Q: The target is stage II sporulation protein AA, the anti-sigma F factor antagonist of Bacillaceae.

Target sequence: MFTYDINVESPDKATVLFSGDIDIDGTEIMAEEIPSKLHGYDKIEFNFKGVYFLDSTGIGLFMKLVEQVKEQGIEVSITNINEDVNELFELLQIPKILGEDLFQ

Starting nanobody, numbered sequentially: QVQLQESGGGLVQAGGSLRLSCVASGRTENLDFNVWFRQAPGKERKFVAAILDDLIWDAESVKGRFTISRDNAKNTVHLQMNSLKPEDTAVYYCHSTDLRDLKSYWGKGTQVTVSS

In silico complex, binder last:
């Protein structure tokens, strides 16, 4: 089951902590719910510590979420990607598409 | 096995246009994630544009000048290149990924040369 928490780190920064698999079941959360809660920050961290799997739908949802946040002028970082997810992202060239400097 | 073939490269004057095509053959169902890269002599391959379903990404250096698109019926991906500059001179490669089995494929590349 896909879930998330938003941890406010400072008035200017929040962390979105993902948990579970990111797939079609996360569509409303990723497309609507999370973006609606990410206003007024200068920096957003997307933390993958609890994510072990994404399918093609989940990848598209996450890439769209990143783009929406960047369009607001917010600095994005992406953290705690495990080896399996990182291999998938490298296969798909995701860091080259979104920006390698986002991945930490 | 899947094979990708680029076409449409060539020599063009600065300010001109070219349209690249990447045709997939073989078992090509579900090649839904498609990317163009380019490589200038002595440089690393660099991202140009990507398409996944209705989502499109462009490199900043080509934004507003290049347009990626996909013909769903023909397993063909296009790169429309307008307002070409000498800095766009490179070998252009298509890259396609089948997200169900996580296999990806590279084309052999097509040369684009933009003269001043």
């Amino acid at each position: 089951m896909f879930t998330y928490d938003i941890n406010v780190e400072s008035p200017d920064k929040a962390t979105v902590l993902f948990s579970g698999d990111i797939d079609i079941d996360g569509t409303e959360i990723m497309a609507e719910e999370i973006p609606s809660k990410l206003h007024g920050y200068d920096k957003i961290e997307f933390n993958f510590k609890g994510v072990y799997f994404l399918d093609s739908t989940g990848i598209g949802l996450f890439m769209k979420l990143v783009e929406q946040v960047k369009e607001q002028g917010i600095e994005v970082s992406i953290t705690n990607i495990n080896e399996d997810v990182n291999e998938l992202f490298e296969l798909l060239q995701i860091p080259k598409i979104l920006g390698e400097d986002l991945f930490q | 096995q899947v094979q990708l073939q680029e076409s449409g490269g060539g020599l063009v004057q600065a300010g001109g246009s070219l349209r690249l095509s990447c045709v997939a053959s073989g078992r090509t169902e579900n090649l839904d994630f498609n990317v163009w890269f380019r490589q200038a002599p002595g440089k690393e391959r660099k991202f140009v544009a990507a398409i996944l379903d209705d989502l499109i990404w462009d490199a900043e250096s080509v934004k507003g000048r290049f347009t990626i698109s996909r013909d769903n019926a023909k397993n063909t991906v296009h790169l429309q290149m307008n307002s070409l500059k000498p800095e766009d001179t490179a070998v252009y490669y298509c890259h396609s990924t089948d997200l169900r089995d996580l296999k990806s494929y590279w084309g052999k590349g097509t040369q684009v040369t933009v003269s001043s």

A: Every structure and binding outcome discussed here is a prediction from modelled complexes, not a measurement.

Q: What does F33R do in the nanobody's CDR1?

A: The predicted effect is neutral. Phenylalanine lies against target L92, I94 and I97; arginine keeps only L92 and hydrogen-bonds to target S56. Elsewhere, binder D53, H95 and T97 gain contacts while L99 and L102 lose some. These changes may cancel, and the starting design remains the parent, the best so far.

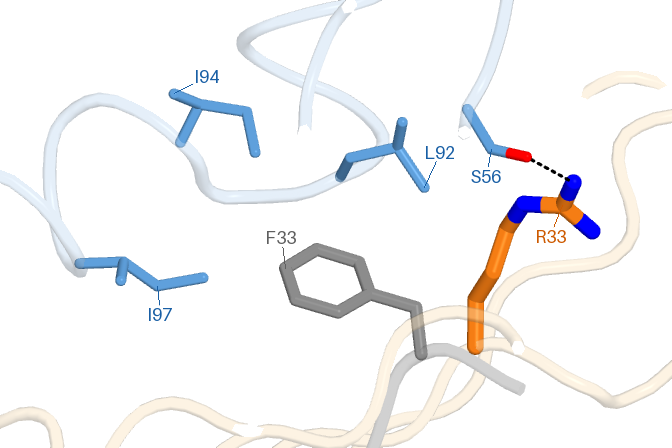
F33R beside target S56, L92, I94 and I97, with the old side chain gray, the new one orange and target residues blue. These views use one predicted model apiece and draw its polar contacts as dashes; the description keeps to bonds found in a majority of the models.

Q: What about L102F, in CDR3?

A: This mutant scores level with the parent and is not kept. Leucine touches target L88, and the larger ring reaches L91 too, without evident benefit.

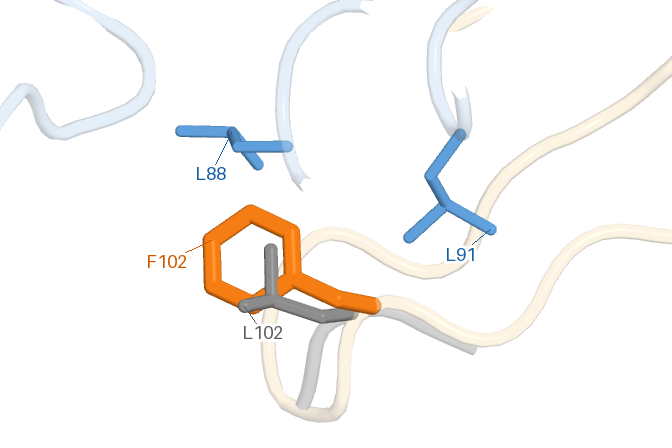
L102F with target L88 and L91.

Q: How does T97R fare in the same loop?

A: It scores below the parent. Threonine rests against target L92, whereas the arginine cannot be placed reliably in the model. A long, charged side chain may suit this hydrophobic spot poorly, but that remains a guess.

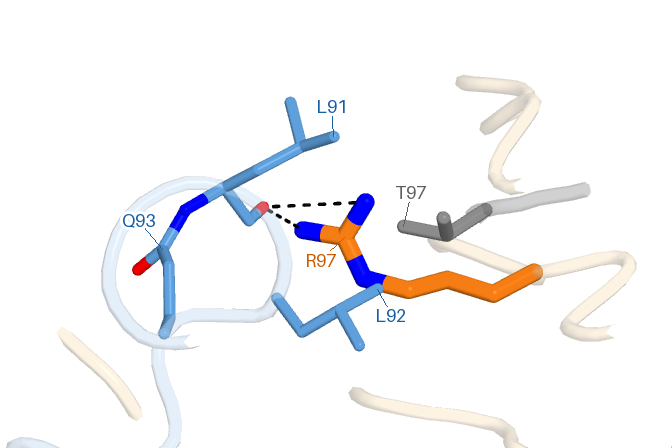
T97R near target L91, L92 and Q93.

Q: And S104I, further along CDR3?

A: The prediction is essentially unchanged. Serine only grazes target L91, and isoleucine makes fuller contact. Although both side chains are now hydrophobic, the pairing brings no clear advantage, so serine stays.

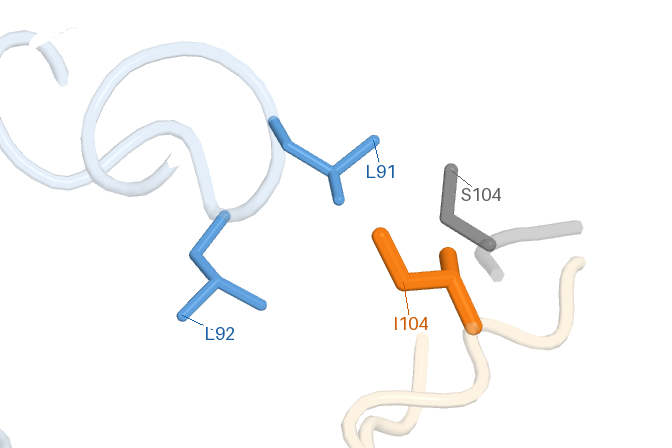
S104I alongside target L91 and L92.

Q: What happens with W57F, in CDR2?

A: The predicted effect is strongly positive. Tryptophan contacts target M63 and I97, while phenylalanine sits against M63 and K64. The backbone of binder I56 gains a hydrogen bond to K64, and binder L52 and H95 meet target S56 and Q93 respectively, though L102 leaves target L88. The smaller ring may let the loop settle against the target helix while staying hydrophobic. This mutant becomes the parent.

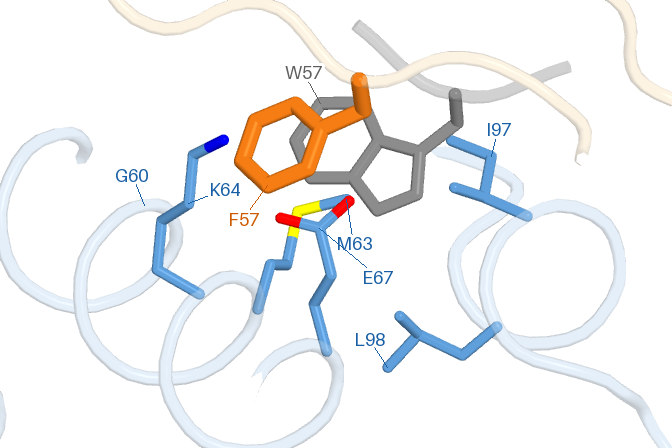
W57F among target G60, M63, K64, E67, I97 and L98.

Q: What does I56E do next door?

A: It scores about the same as the new parent and is set aside. Either residue hydrogen-bonds to target K64 through its backbone, which probably explains why the side chain matters little.

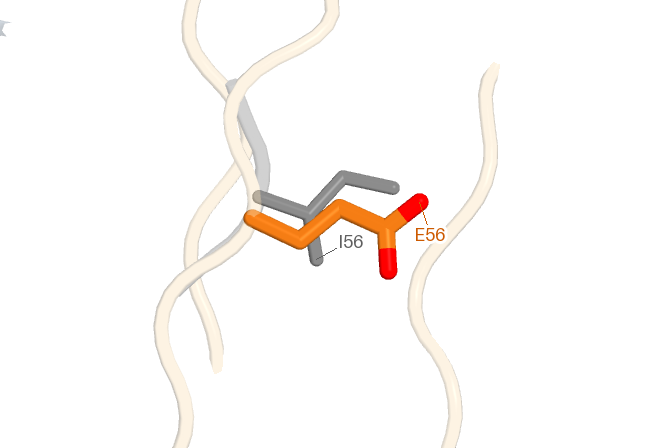
I56E, with no target residue near enough to be drawn.

Q: Back in CDR3, what about S104G?

A: Here the predicted effect is negative. In this parent, serine sits against target L91, and glycine hardly reaches it. Removing the side chain gives up that contact and may also loosen the loop.

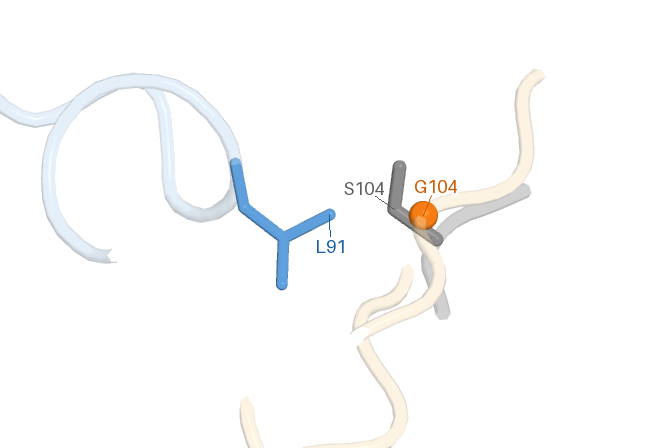
S104G next to target L91.

Q: How does T97D compare?

A: It falls far below the parent. Threonine now touches target L91 and L92, and aspartate retains only L92. Placing a carboxylate against leucine probably costs it favorable contact with water. Together with the arginine result, this suggests that the site tolerates charge of either sign poorly.

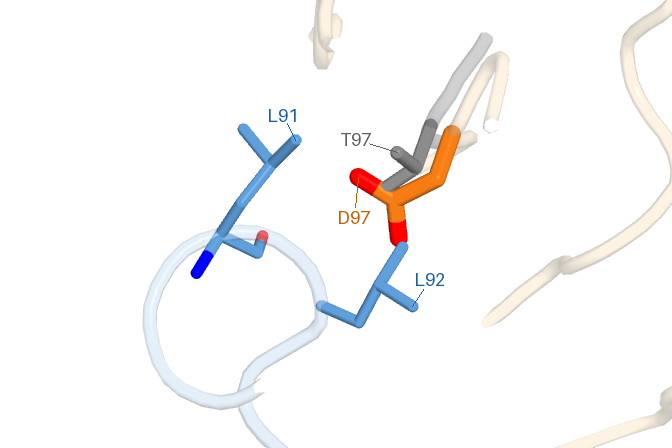
T97D with target L91 and L92.

Q: What is the result of L99F, also in CDR3?

A: The mutant scores far above the parent. Both leucine and phenylalanine contact target S56 and L92, so the partners alone do not explain the gain. The broader ring may fill the space between them better. It is carried forward, making the parent W57F+L99F.

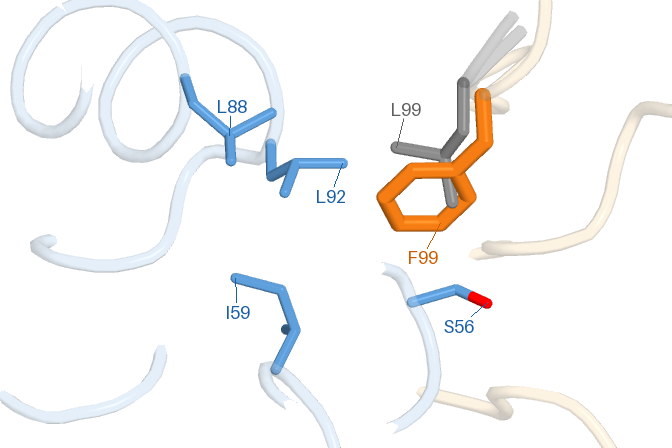
L99F amid target S56, I59, L88 and L92.

Q: What does F33W do in CDR1?

A: Its predicted effect is negative. Phenylalanine spans target M63, L92, I94 and I97 in this parent. Tryptophan loses I97, and binder L52 loses target I59. Since the flexible arginine was tolerated in the starting design, the difficulty may be the rigid bulk of the double ring.

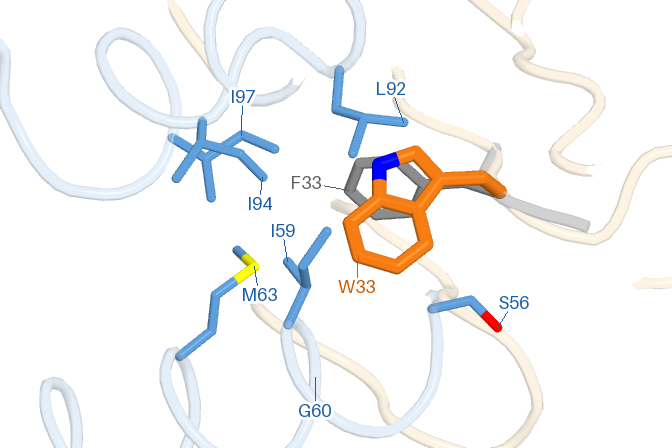
F33W surrounded by target S56, I59, G60, M63, L92, I94 and I97.

Q: And F57Q, in CDR2?

A: That scores below the parent. Glutamine still touches target M63 and hydrogen-bonds to its backbone, but the ring's contact with K64 disappears, as does the backbone bond from binder I56 to K64. The new polar interaction apparently cannot make up for them.

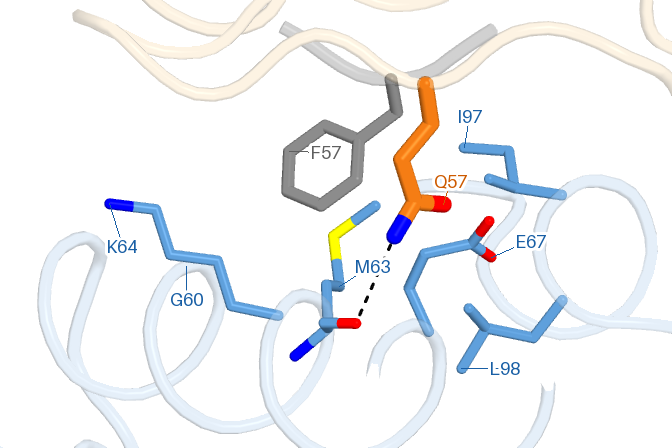
F57Q with target G60, M63, K64, E67, I97 and L98.

Q: What follows from S104N, in CDR3?

A: A strongly negative predicted effect. Asparagine keeps serine's contact with target L91 and adds a hydrogen bond to its backbone. However, binder F33 loses target M63, L52 loses I59, and W106 loses Q93. Size alone is an unlikely cause, since isoleucine was tolerated earlier; satisfying the amide may shift how the whole nanobody sits.

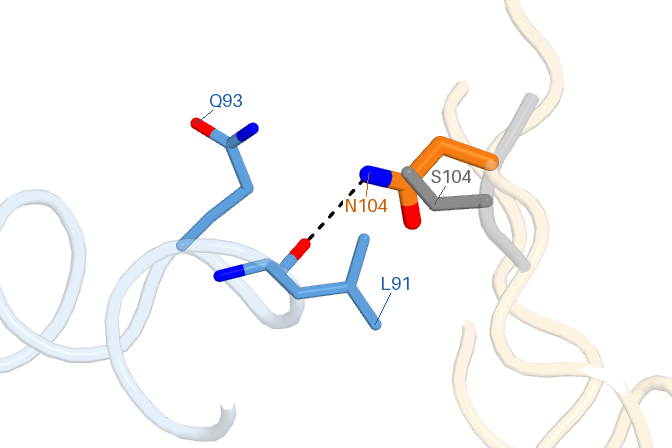
S104N beside target L91 and Q93.

Q: How does L52D fare in CDR2?

A: It scores well below the parent, by a large margin. Leucine lies against target S56 and I59, while aspartate only hydrogen-bonds to S56. Binder D32 also gains a bond to S56, and F33 picks up I59. Even so, these seem a poor exchange for leucine's nonpolar cover, perhaps because a charge becomes partly buried.

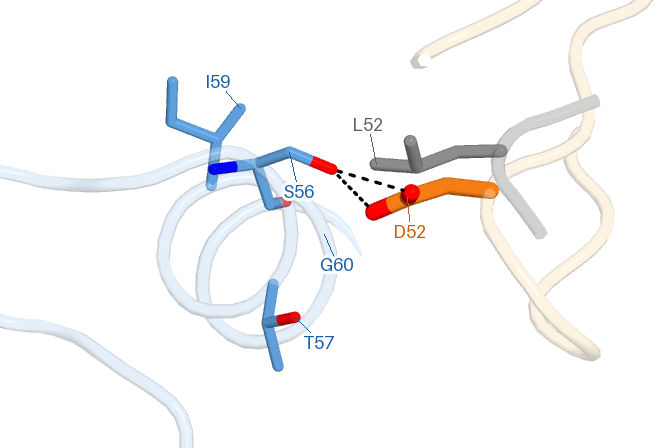
L52D near target S56, T57, I59 and G60.

Q: What about F57H?

A: The predicted effect is sharply negative. Histidine keeps target M63 and reaches E67, I97 and L98, but leaves K64, and binder I56 again loses its backbone bond to that lysine. The more polar ring seems to sit differently, and its wider reach does not compensate.

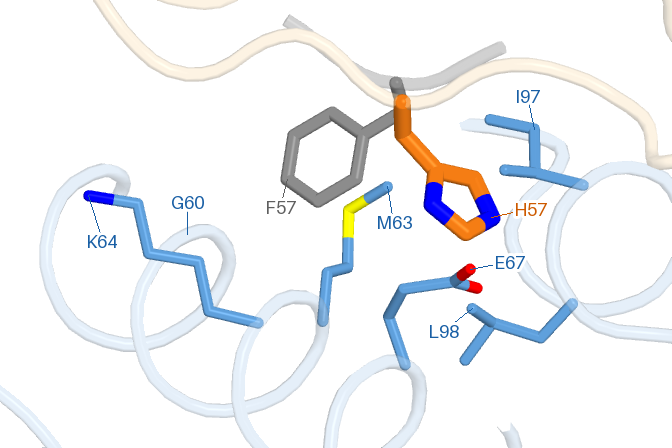
F57H among target G60, M63, K64, E67, I97 and L98.

Q: And F57S?

A: It too lands far below the parent. Serine hydrogen-bonds to target E67 but gives up the ring's contacts with M63 and K64. Binder L55 comes against M63, while the I56 backbone bond is lost. Among the residues tried at 57, only phenylalanine supports that bond, which may partly explain its advantage.

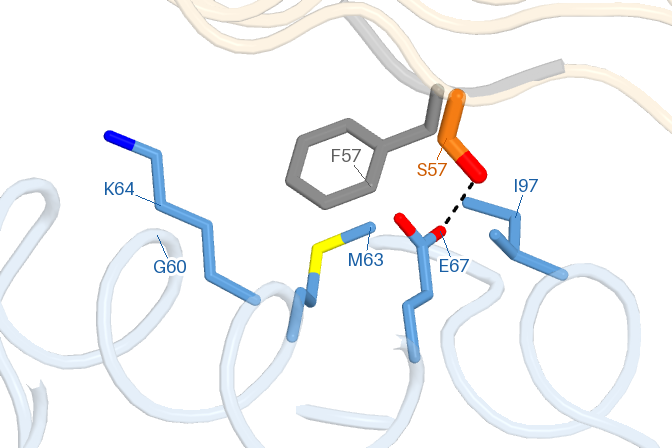
F57S with target G60, M63, K64, E67 and I97.

Q: What does F99N do in CDR3?

A: The mutant scores far below the parent. Phenylalanine contacts target S56 and L92, whereas asparagine merely brushes S56. Binder D32 gains a hydrogen bond to S56, but L52 loses target I59. With leucine also trailing phenylalanine, this site appears to reward a large hydrophobic group.

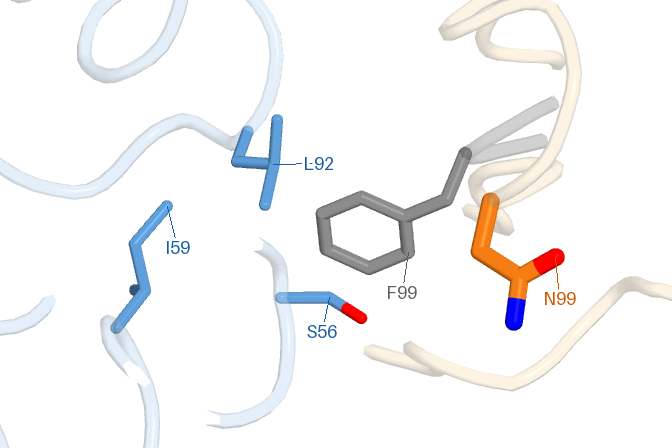
F99N beside target S56, I59 and L92.

Q: Which design is best overall?

A: W57F+L99F, which scores far above the starting nanobody and has a confidently predicted interface.

Its sequence is: QVQLQESGGGLVQAGGSLRLSCVASGRTENLDFNVWFRQAPGKERKFVAAILDDLIFDAESVKGRFTISRDNAKNTVHLQMNSLKPEDTAVYYCHSTDFRDLKSYWGKGTQVTVSS

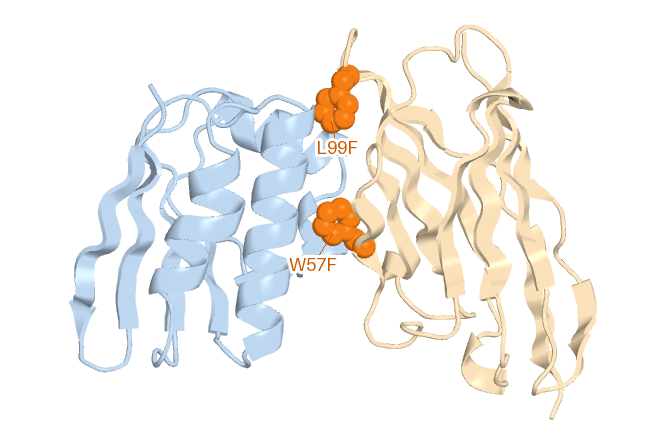
The whole final complex, with the target pale blue, the binder pale orange and the side chains that differ from the start as orange spheres.

Q: What does this target want from a binder?

A: The predictions favor well-fitted hydrophobic side chains over its largely helical surface. Phenylalanine is preferred at binder 57, against target M63 and K64, and at 99, against S56 and L92. Binder F33 covers target M63, L92, I94 and I97, and L52 covers S56 and I59. Uncharged threonine suits 97, beside target L91 and L92, and serine suffices at 104. Binder 56 contributes through its backbone and tolerates glutamate. The binder's framework residues F37, F47 and W106 complete the contact around target Q93, K96 and I97, though they are untested.

The predictions disfavor charge at binder 52 or 97, polar replacements at 57 or 99, tryptophan at 33 or 57, and glycine or asparagine at 104. Extra hydrophobic bulk at 102 or 104 brings no clear gain, and a new hydrogen bond is no assurance of better predicted binding when it costs existing packing.